The most distinctive feature of this site is a phenylalanine on a short surface helix, with a second phenylalanine right beside it: a greasy, aromatic patch bordered by acidic residues. The target is a TlpA family protein disulfide reductase from Bacteroides, and the binder is a 64-residue minibinder. Every structure and every binding outcome described here is computed by a model; none has been measured in an experiment.

Target sequence: MKDTAGKEWGNAEVSGRPMVLNFWYTSCGPCIGEMPELNKWVELYPDVTYLATTFDSAAQIKKIVESRPFRFTQIADELFFFDTFHVSGMPVTILTDKKGIIRHIEEGTGMAKLRYMTDLLKRMVEE

Starting binder, the first parent sequence: SESEEEKEERILEEMKKIFEAAREGKMTFAEFYDKMKELWKQVKGSTGARYWLSKLFAEVLKKQ

Co-folded model of the target and the binder:
Amino acid sequence: MKDTAGKEWGNAEVSGRPMVLNFWYTSCGPCIGEMPELNKWVELYPDVTYLATTFDSAAQIKKIVESRPFRFTQIADELFFFDTFHVSGMPVTILTDKKGIIRHIEEGTGMAKLRYMTDLLKRMVEE
Amino acid sequence: SESEEEKEERILEEMKKIFEAAREGKMTFAEFYDKMKELWKQVKGSTGARYWLSKLFAEVLKKQ
Repeated sequence: MKDTAGKEWGNAEVSGRPMVLNFWYTSCGPCIGEMPELNKWVELYPDVTYLATTFDSAAQIKKIVESRPFRFTQIADELFFFDTFHVSGMPVTILTDKKGIIRHIEEGTGMAKLRYMTDLLKRMVEE
Repeated sequence: SESEEEKEERILEEMKKIFEAAREGKMTFAEFYDKMKELWKQVKGSTGARYWLSKLFAEVLKKQ
């Protein structure tokens, strides 16, 4: 995966730290609505890799993020996640532990779901 | 020779096995992503494959 600044995010780049991967798009109201809570994770748990992936372009992302801060590393133009998750509903959030093992995949958002993921993230950081 | 439908079914079955293995902790997310992306390239653009791929992922998500 390559971010909007051109940095590659492969196994070596994410190894040894928990990861939060968030799939979103710029016209997704629920995706945007959860961003304040996701941004709190970045401040609380800085030793976690935070990636946001979308099929939208870097320009479309920039237009939204200018007024709606989203502190995840942005990966634009990703069609694979669109093909795999477009029916499931968005956002989709994947949490992996320090060993790179999937611990949770969340479809959708809401306070109960965000609370569950927050508790899991805290546990993964402490393991 | 293998029809496009037969190829798509074979690839989707392989994707199911890979996703199940990743969910069971038998491979890392990075390994899962790389394997799935290579298989996805073989079926991308197919309406049937995209439908079945998203149904597969939806089914796996419900098991959480």

The distinctive phenylalanine is the target's Phe80, and its neighbor is Phe81. In the starting model, binder helix 2 lies across them: Tyr33, Met36 and Trp40 pack on Phe80, while Lys37 forms a salt bridge with the target's Glu78. At the start of that helix, Phe29 sits among the target's strand residues Met19, Leu21, Ile94 and Thr96. Binder helix 3 adds Arg50, paired with the target's Asp83, then Ser54, Phe57 and Leu61, which reach toward Val87, Thr84 and Ile105.

The first variant is Phe29Ile/Trp40Tyr/Ser54Pro, with one replacement in helix 3 and two in helix 2. Its predicted binding is unchanged, so the parent sequence stays. Ile29 keeps Met19, Ile94, Thr96 and Ile102 but loses Leu21 and Phe81. Tyr40 still packs on Phe80 and hydrogen-bonds to Asp83, and Pro54 trades Val87 for His86. Arg50 loses its salt bridge with Asp83. Isoleucine is still hydrophobic, which probably helps it stay among these strand residues.

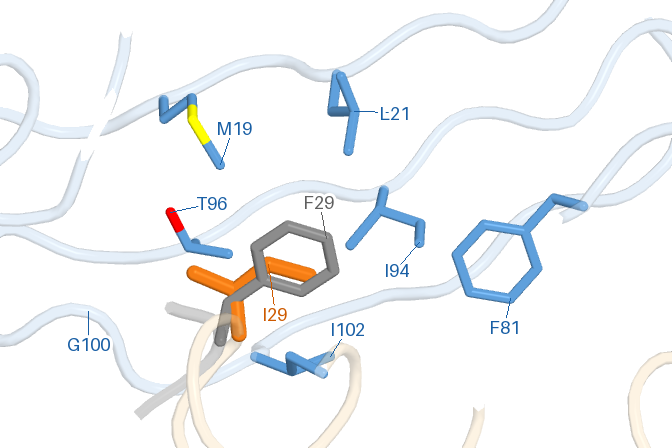
Phe29Ile, with the old side chain gray, the new one orange and target residues blue, including Met19, Leu21, Phe81, Ile94 and Thr96. These views use one predicted model apiece and draw its polar contacts as dashes; only those that persist from model to model count as bonds in the text.

Next comes Met27Gln/Lys37Ala/Leu61Ala, touching the loop before helix 2, helix 2 itself and helix 3. This variant is predicted to bind more weakly, and the parent is kept. Gln27 gains a backbone hydrogen bond with the target's Ile102, but Ala37 has no salt bridge to Glu78, and Ala61 only grazes Ile105 and Glu107, where Leu61 had packed. Losing a charge partner for Glu78 is a likely cost, though the three replacements cannot be separated.

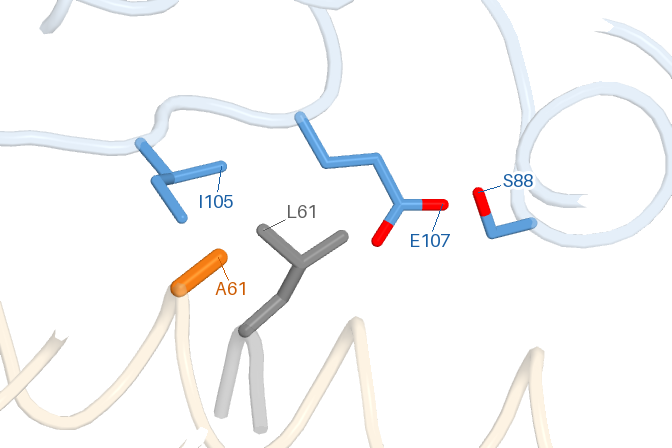
Leu61Ala, shown with target residues Ser88, Ile105 and Glu107.

Trp40Tyr is now tried alone, in the middle of helix 2. Predicted binding is again unchanged, and the parent stays. The tryptophan packs on Leu79, Phe80 and Asp83 and hydrogen-bonds to Asp83; the tyrosine keeps Phe80 and the hydrogen bond. Tyrosine is smaller but still aromatic and polar, which may be why little is lost.

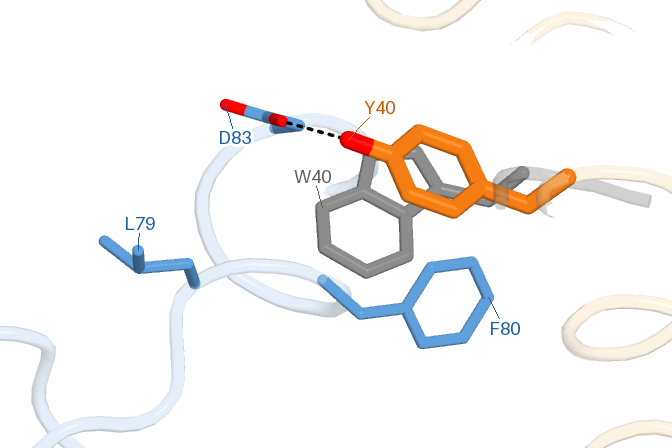
Trp40Tyr, shown with target residues Leu79, Phe80 and Asp83.

The variant Lys37Ala/Phe57Ile/Leu61Val combines one helix 2 position with two on helix 3. It is computed to be unfavorable and is set aside. Ile57 holds Thr84 and adds Phe85, while Val61 shifts from Ile105 to Glu106, keeping Glu107. Arg23 even gains a hydrogen bond to the backbone of Ile105. Against those gains, the salt bridge to Glu78 is gone, and so is Trp40's hydrogen bond to Asp83. The unpaired charge on Glu78 is again a plausible cause, but not an isolated one.

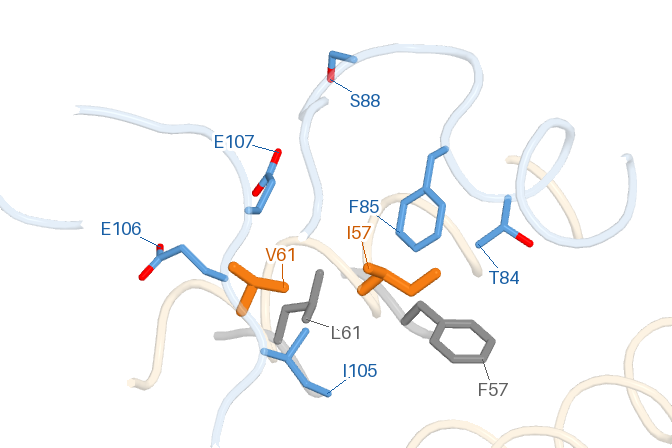
Phe57Ile and Leu61Val, shown with target residues including Thr84, Phe85, Ile105 and Glu107.

Ala22Gly/Arg50Lys/Ser54His changes helix 1 once and helix 3 twice. These replacements are together expected to hurt, and the parent sequence remains. Gly22 brushes Ile102 just as Ala22 did, and His54 still packs on Val87. The visible change is at position 50, where lysine keeps the positive charge but makes only slight contact with Asp83 and His86, without the salt bridge. Whether that accounts for the result cannot be told from a triple change.

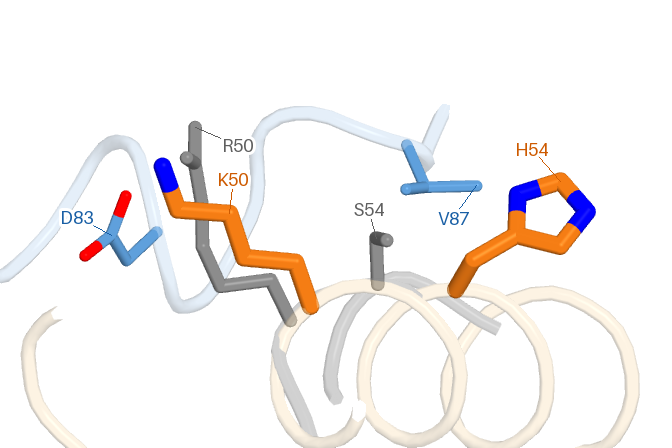
Arg50Lys and Ser54His, shown with target residues Asp83 and Val87.

Positions 22 and 54 are changed again in Ala22His/Ser54Asn. Predicted binding is improved, and this variant becomes the new parent sequence. The binder settles into a shifted pose. Asn54 now packs on Thr84 instead of Val87, Thr28 hydrogen-bonds to the target's Asn11, and Tyr33 reaches Phe23. Phe29 gives up Met19 and Leu21, and Phe19 gives up Ile105. His22 makes no more contact than alanine did, so the contacts do not show how much either replacement contributes.

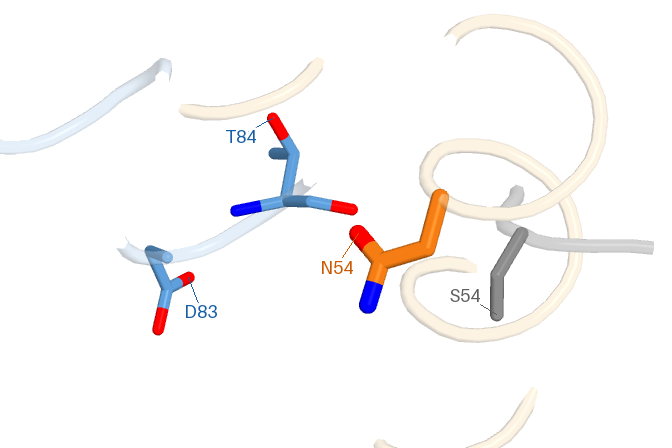
Ser54Asn, shown with target residues Asp83 and Thr84.

On this new parent, Asp34Ala removes an acidic side chain from helix 2. Predicted binding is unchanged, and the parent is retained. Asp34 only skims Met1, Gly10 and Asn11, and alanine has no steady contact at all. With so little interaction to begin with, its charge probably matters little here.

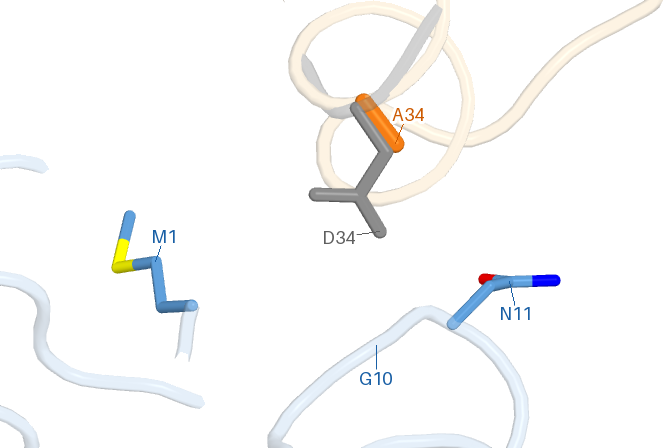
Asp34Ala, shown with target residues Met1, Gly10 and Asn11.

Lys37Tyr tests an aromatic side chain beside Glu78. The variant is predicted to bind more weakly, and the parent stays. Tyr37 still packs on Glu78 and Phe80, so contact survives, but the salt bridge does not. On helix 3, Phe57 loses Phe80, Ala58 loses Phe85 and Leu61 loses Phe81. Tyrosine has no positive charge to offer Glu78, the likeliest reason for the decline.

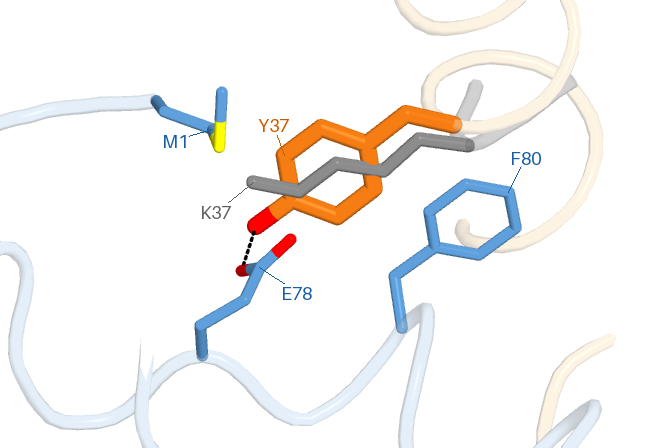
Lys37Tyr, shown with target residues Met1, Glu78 and Phe80.

Phe29Met swaps one hydrophobic residue for another at the start of helix 2. It is computed to be strongly unfavorable, and the parent is unchanged. Phe29 packs on Ile94, Thr96 and Ile102, with a backbone hydrogen bond to Gly100; with methionine, the model no longer places the binder reliably. Lost aromaticity cannot be the whole explanation, since isoleucine was tolerated here in an earlier combination. Methionine's greater flexibility may contribute.

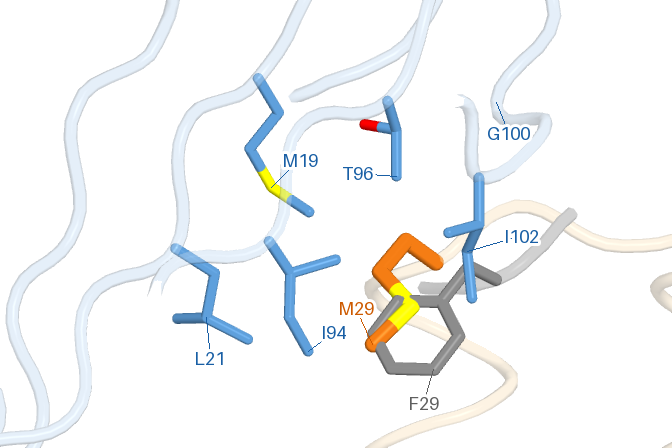
Phe29Met, shown with target residues including Met19, Leu21, Ile94, Thr96 and Ile102.

Lys37Thr/Phe57Trp pairs a smaller residue on helix 2 with a larger ring on helix 3. Predicted binding is reduced, and the parent carries on. Trp57 retains Phe80, Phe81 and Phe85 and adds Thr84, including a hydrogen bond. Thr37 packs on Phe80 but has lost Glu78 altogether. Threonine is uncharged, so the missing salt bridge is a reasonable suspect, although the tryptophan is not cleared.

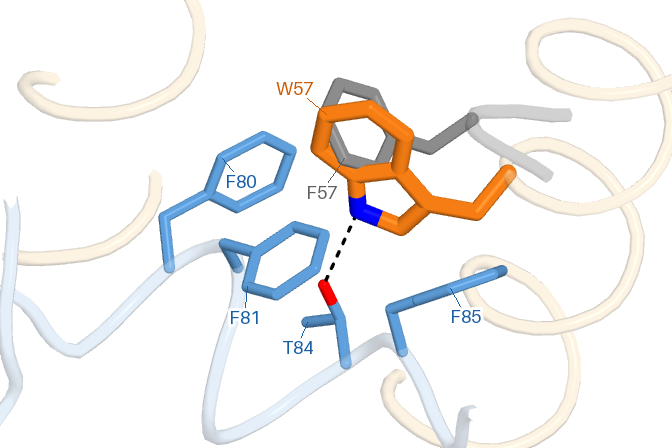
Phe57Trp, shown with target residues Phe80, Phe81, Thr84 and Phe85.

In Tyr33Ile/Leu61Glu, helix 2 loses an aromatic ring and helix 3 gains a negative charge. The pair is expected to hurt badly, and the parent is kept. Tyr33 had packed on Met1, Phe23, Phe80 and Phe81 and hydrogen-bonded to Glu78; Leu61 had packed on Phe81, Phe85 and Ile105. The variant has no dependable pose to compare. A charged glutamate suits such hydrophobic neighbors poorly, but the loss of the tyrosine may matter as much.

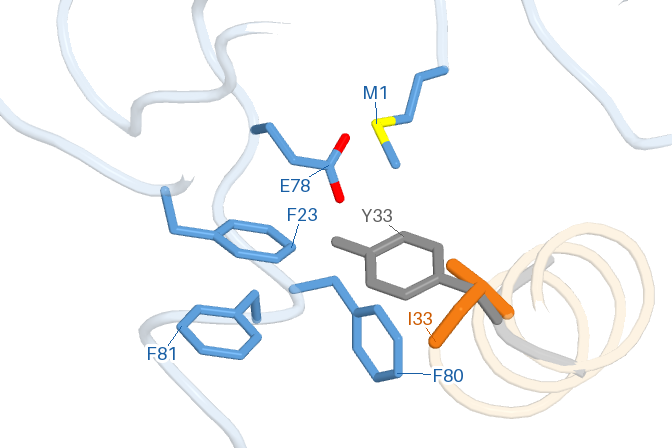
Tyr33Ile, shown with target residues Met1, Phe23, Glu78, Phe80 and Phe81.

Asn54Glu/Phe57Tyr/Gln64Lys alters two helix 3 positions and the binder's last residue. This variant is predicted to bind more weakly, leaving the parent in place. Glu54 moves from Thr84 to a hydrogen bond with His86, Tyr57 keeps only Phe85, and Lys64 loses steady contact with Ile102 and Ile105. A charged lysine is a poor match for two isoleucines, yet the blame cannot be assigned from this set alone.

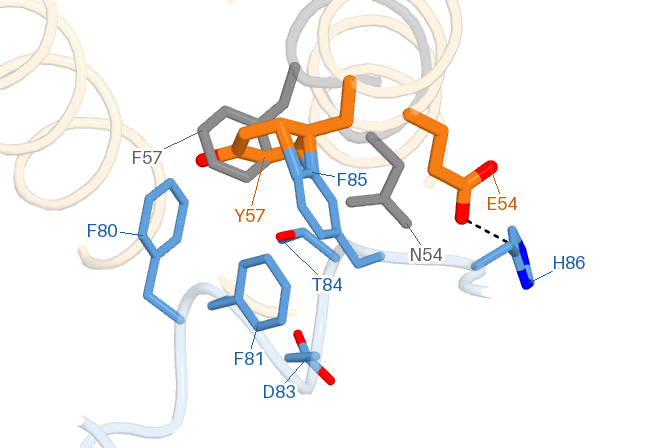
Asn54Glu and Phe57Tyr, shown with target residues including Phe80, Phe81, Thr84, Phe85 and His86.

Phe57Tyr on its own separates one member of that trio. It is computed to be favorable, and it joins the parent sequence. Tyr57 leaves Phe80 and Phe81 but packs on Phe85, Val87, Ile105 and Glu107 and hydrogen-bonds to Glu107. Nearby, Arg50 and Asn54 gain side-chain hydrogen bonds to the backbone of Asp83 and Thr84. Tyrosine's added polarity probably suits Glu107, a contact absent from the triple variant. The earlier loss therefore points to Asn54Glu, Gln64Lys or both.

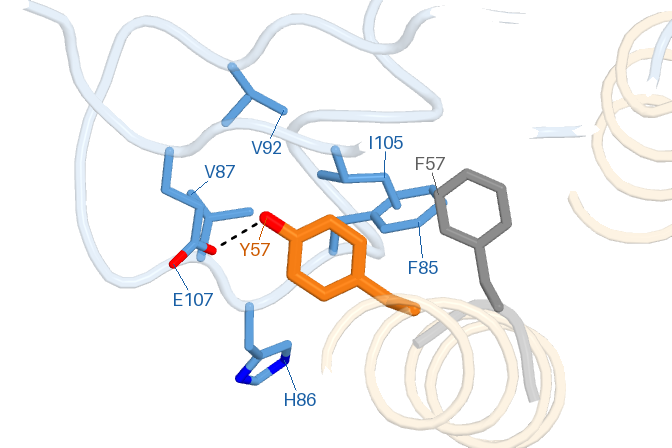
Phe57Tyr, shown with target residues including Phe85, Val87, Ile105 and Glu107.

Met36Ser shortens a helix 2 side chain that faces Phe80. Predicted binding is reduced, so methionine stays in the parent. Serine still touches Phe80, but Leu53 loses Phe80 and Thr84, and Arg50 loses its hydrogen bond to the backbone of Asp83. Being smaller and more polar, serine likely offers Phe80 less hydrophobic surface.

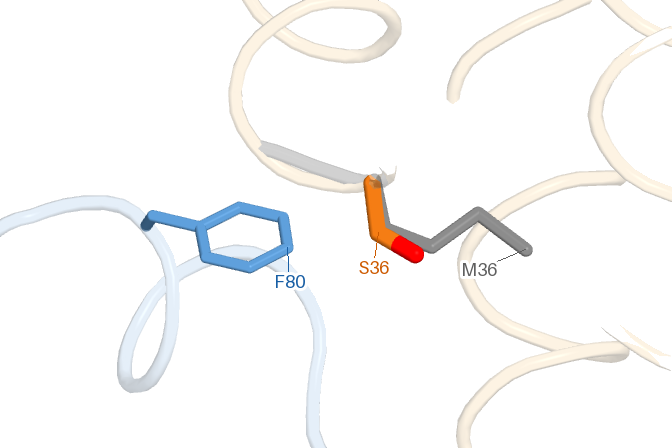
Met36Ser, shown with target residue Phe80.

Leu61Lys places a positive charge on helix 3. Predicted binding is unchanged, and the parent is not altered. Lys61 barely reaches Ile105, where leucine had packed, and Tyr57 loses Val87, while Tyr33 regains Phe81. By this stage Leu61 contacts only Ile105, so there may be little hydrophobic contact left to lose.

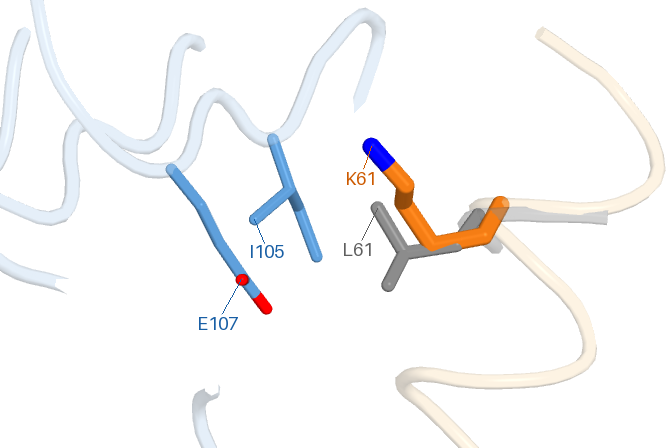
Leu61Lys, shown with target residues Ile105 and Glu107.

Glu31Gln/Trp40Tyr/Arg50Lys makes two replacements on helix 2 and one on helix 3. The variant is predicted to bind more tightly and replaces the parent. Gln31 packs on Asn11 as glutamate did. Tyr40 keeps Phe80 and Thr84 but loses Leu79 and Asp83, and Lys50 gives up the salt bridge while keeping its hydrogen bond to the backbone of Asp83. Tyr33 also loses its hydrogen bond to Glu78. These contacts, mostly losses, do not explain the gain, and it cannot be credited to any one replacement.

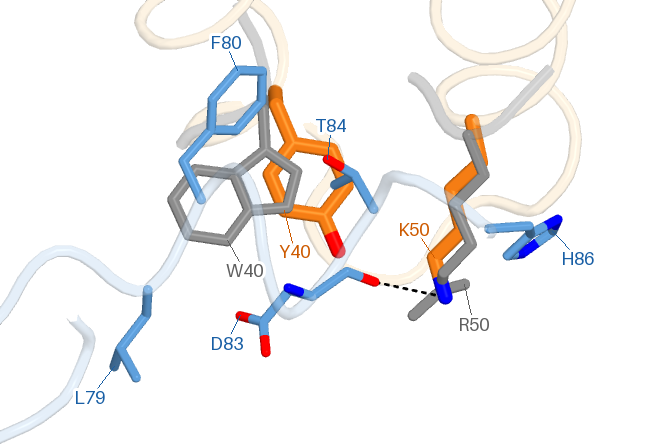
Trp40Tyr and Arg50Lys, shown with target residues including Leu79, Phe80, Asp83 and Thr84.

That variant is the overall best, predicted to bind far more tightly than the starting design. It carries Ala22His, Glu31Gln, Trp40Tyr, Arg50Lys, Ser54Asn and Phe57Tyr.

Best binder sequence: SESEEEKEERILEEMKKIFEAHREGKMTFAQFYDKMKELYKQVKGSTGAKYWLNKLYAEVLKKQ

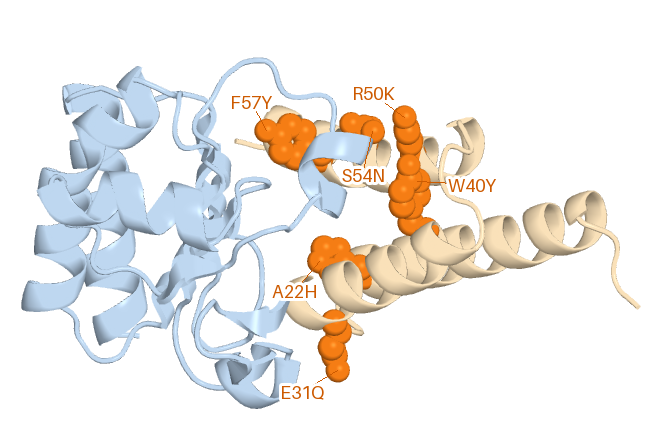
The whole complex, with the target pale blue, the binder pale orange and the side chains that differ from the start as orange spheres.

What does this target want from a binder? The predictions favor an aromatic and hydrophobic helix 2 against Phe80, with one positive charge for Glu78. Lysine at 37 is the steadiest lesson: alanine, threonine and tyrosine all came with weaker predicted binding, though only tyrosine was tested alone. Position 29 favors phenylalanine; methionine is the replacement to avoid, while isoleucine was neutral within a combination. Methionine at 36 is preferred over serine. At 40, tyrosine can stand in for tryptophan. Tyrosine at 33 makes broad contacts, but its only replacement was tested alongside another.

On helix 3, position 57 favors tyrosine, which is both aromatic and able to hydrogen-bond near Glu107. Asparagine at 54 belongs to the best design, whereas histidine and glutamate there appeared only in weaker combinations. Position 50 can be lysine in the best design, despite a poorer result in an earlier set. Position 61 accepts leucine or lysine; glutamate is best avoided, with the caution that it was never tried alone. Position 34 appears free to vary. Overall, the predictions favor keeping the charge opposite Glu78 and the hydrophobic contacts around Phe80, and judging a replacement by itself before trusting or rejecting it.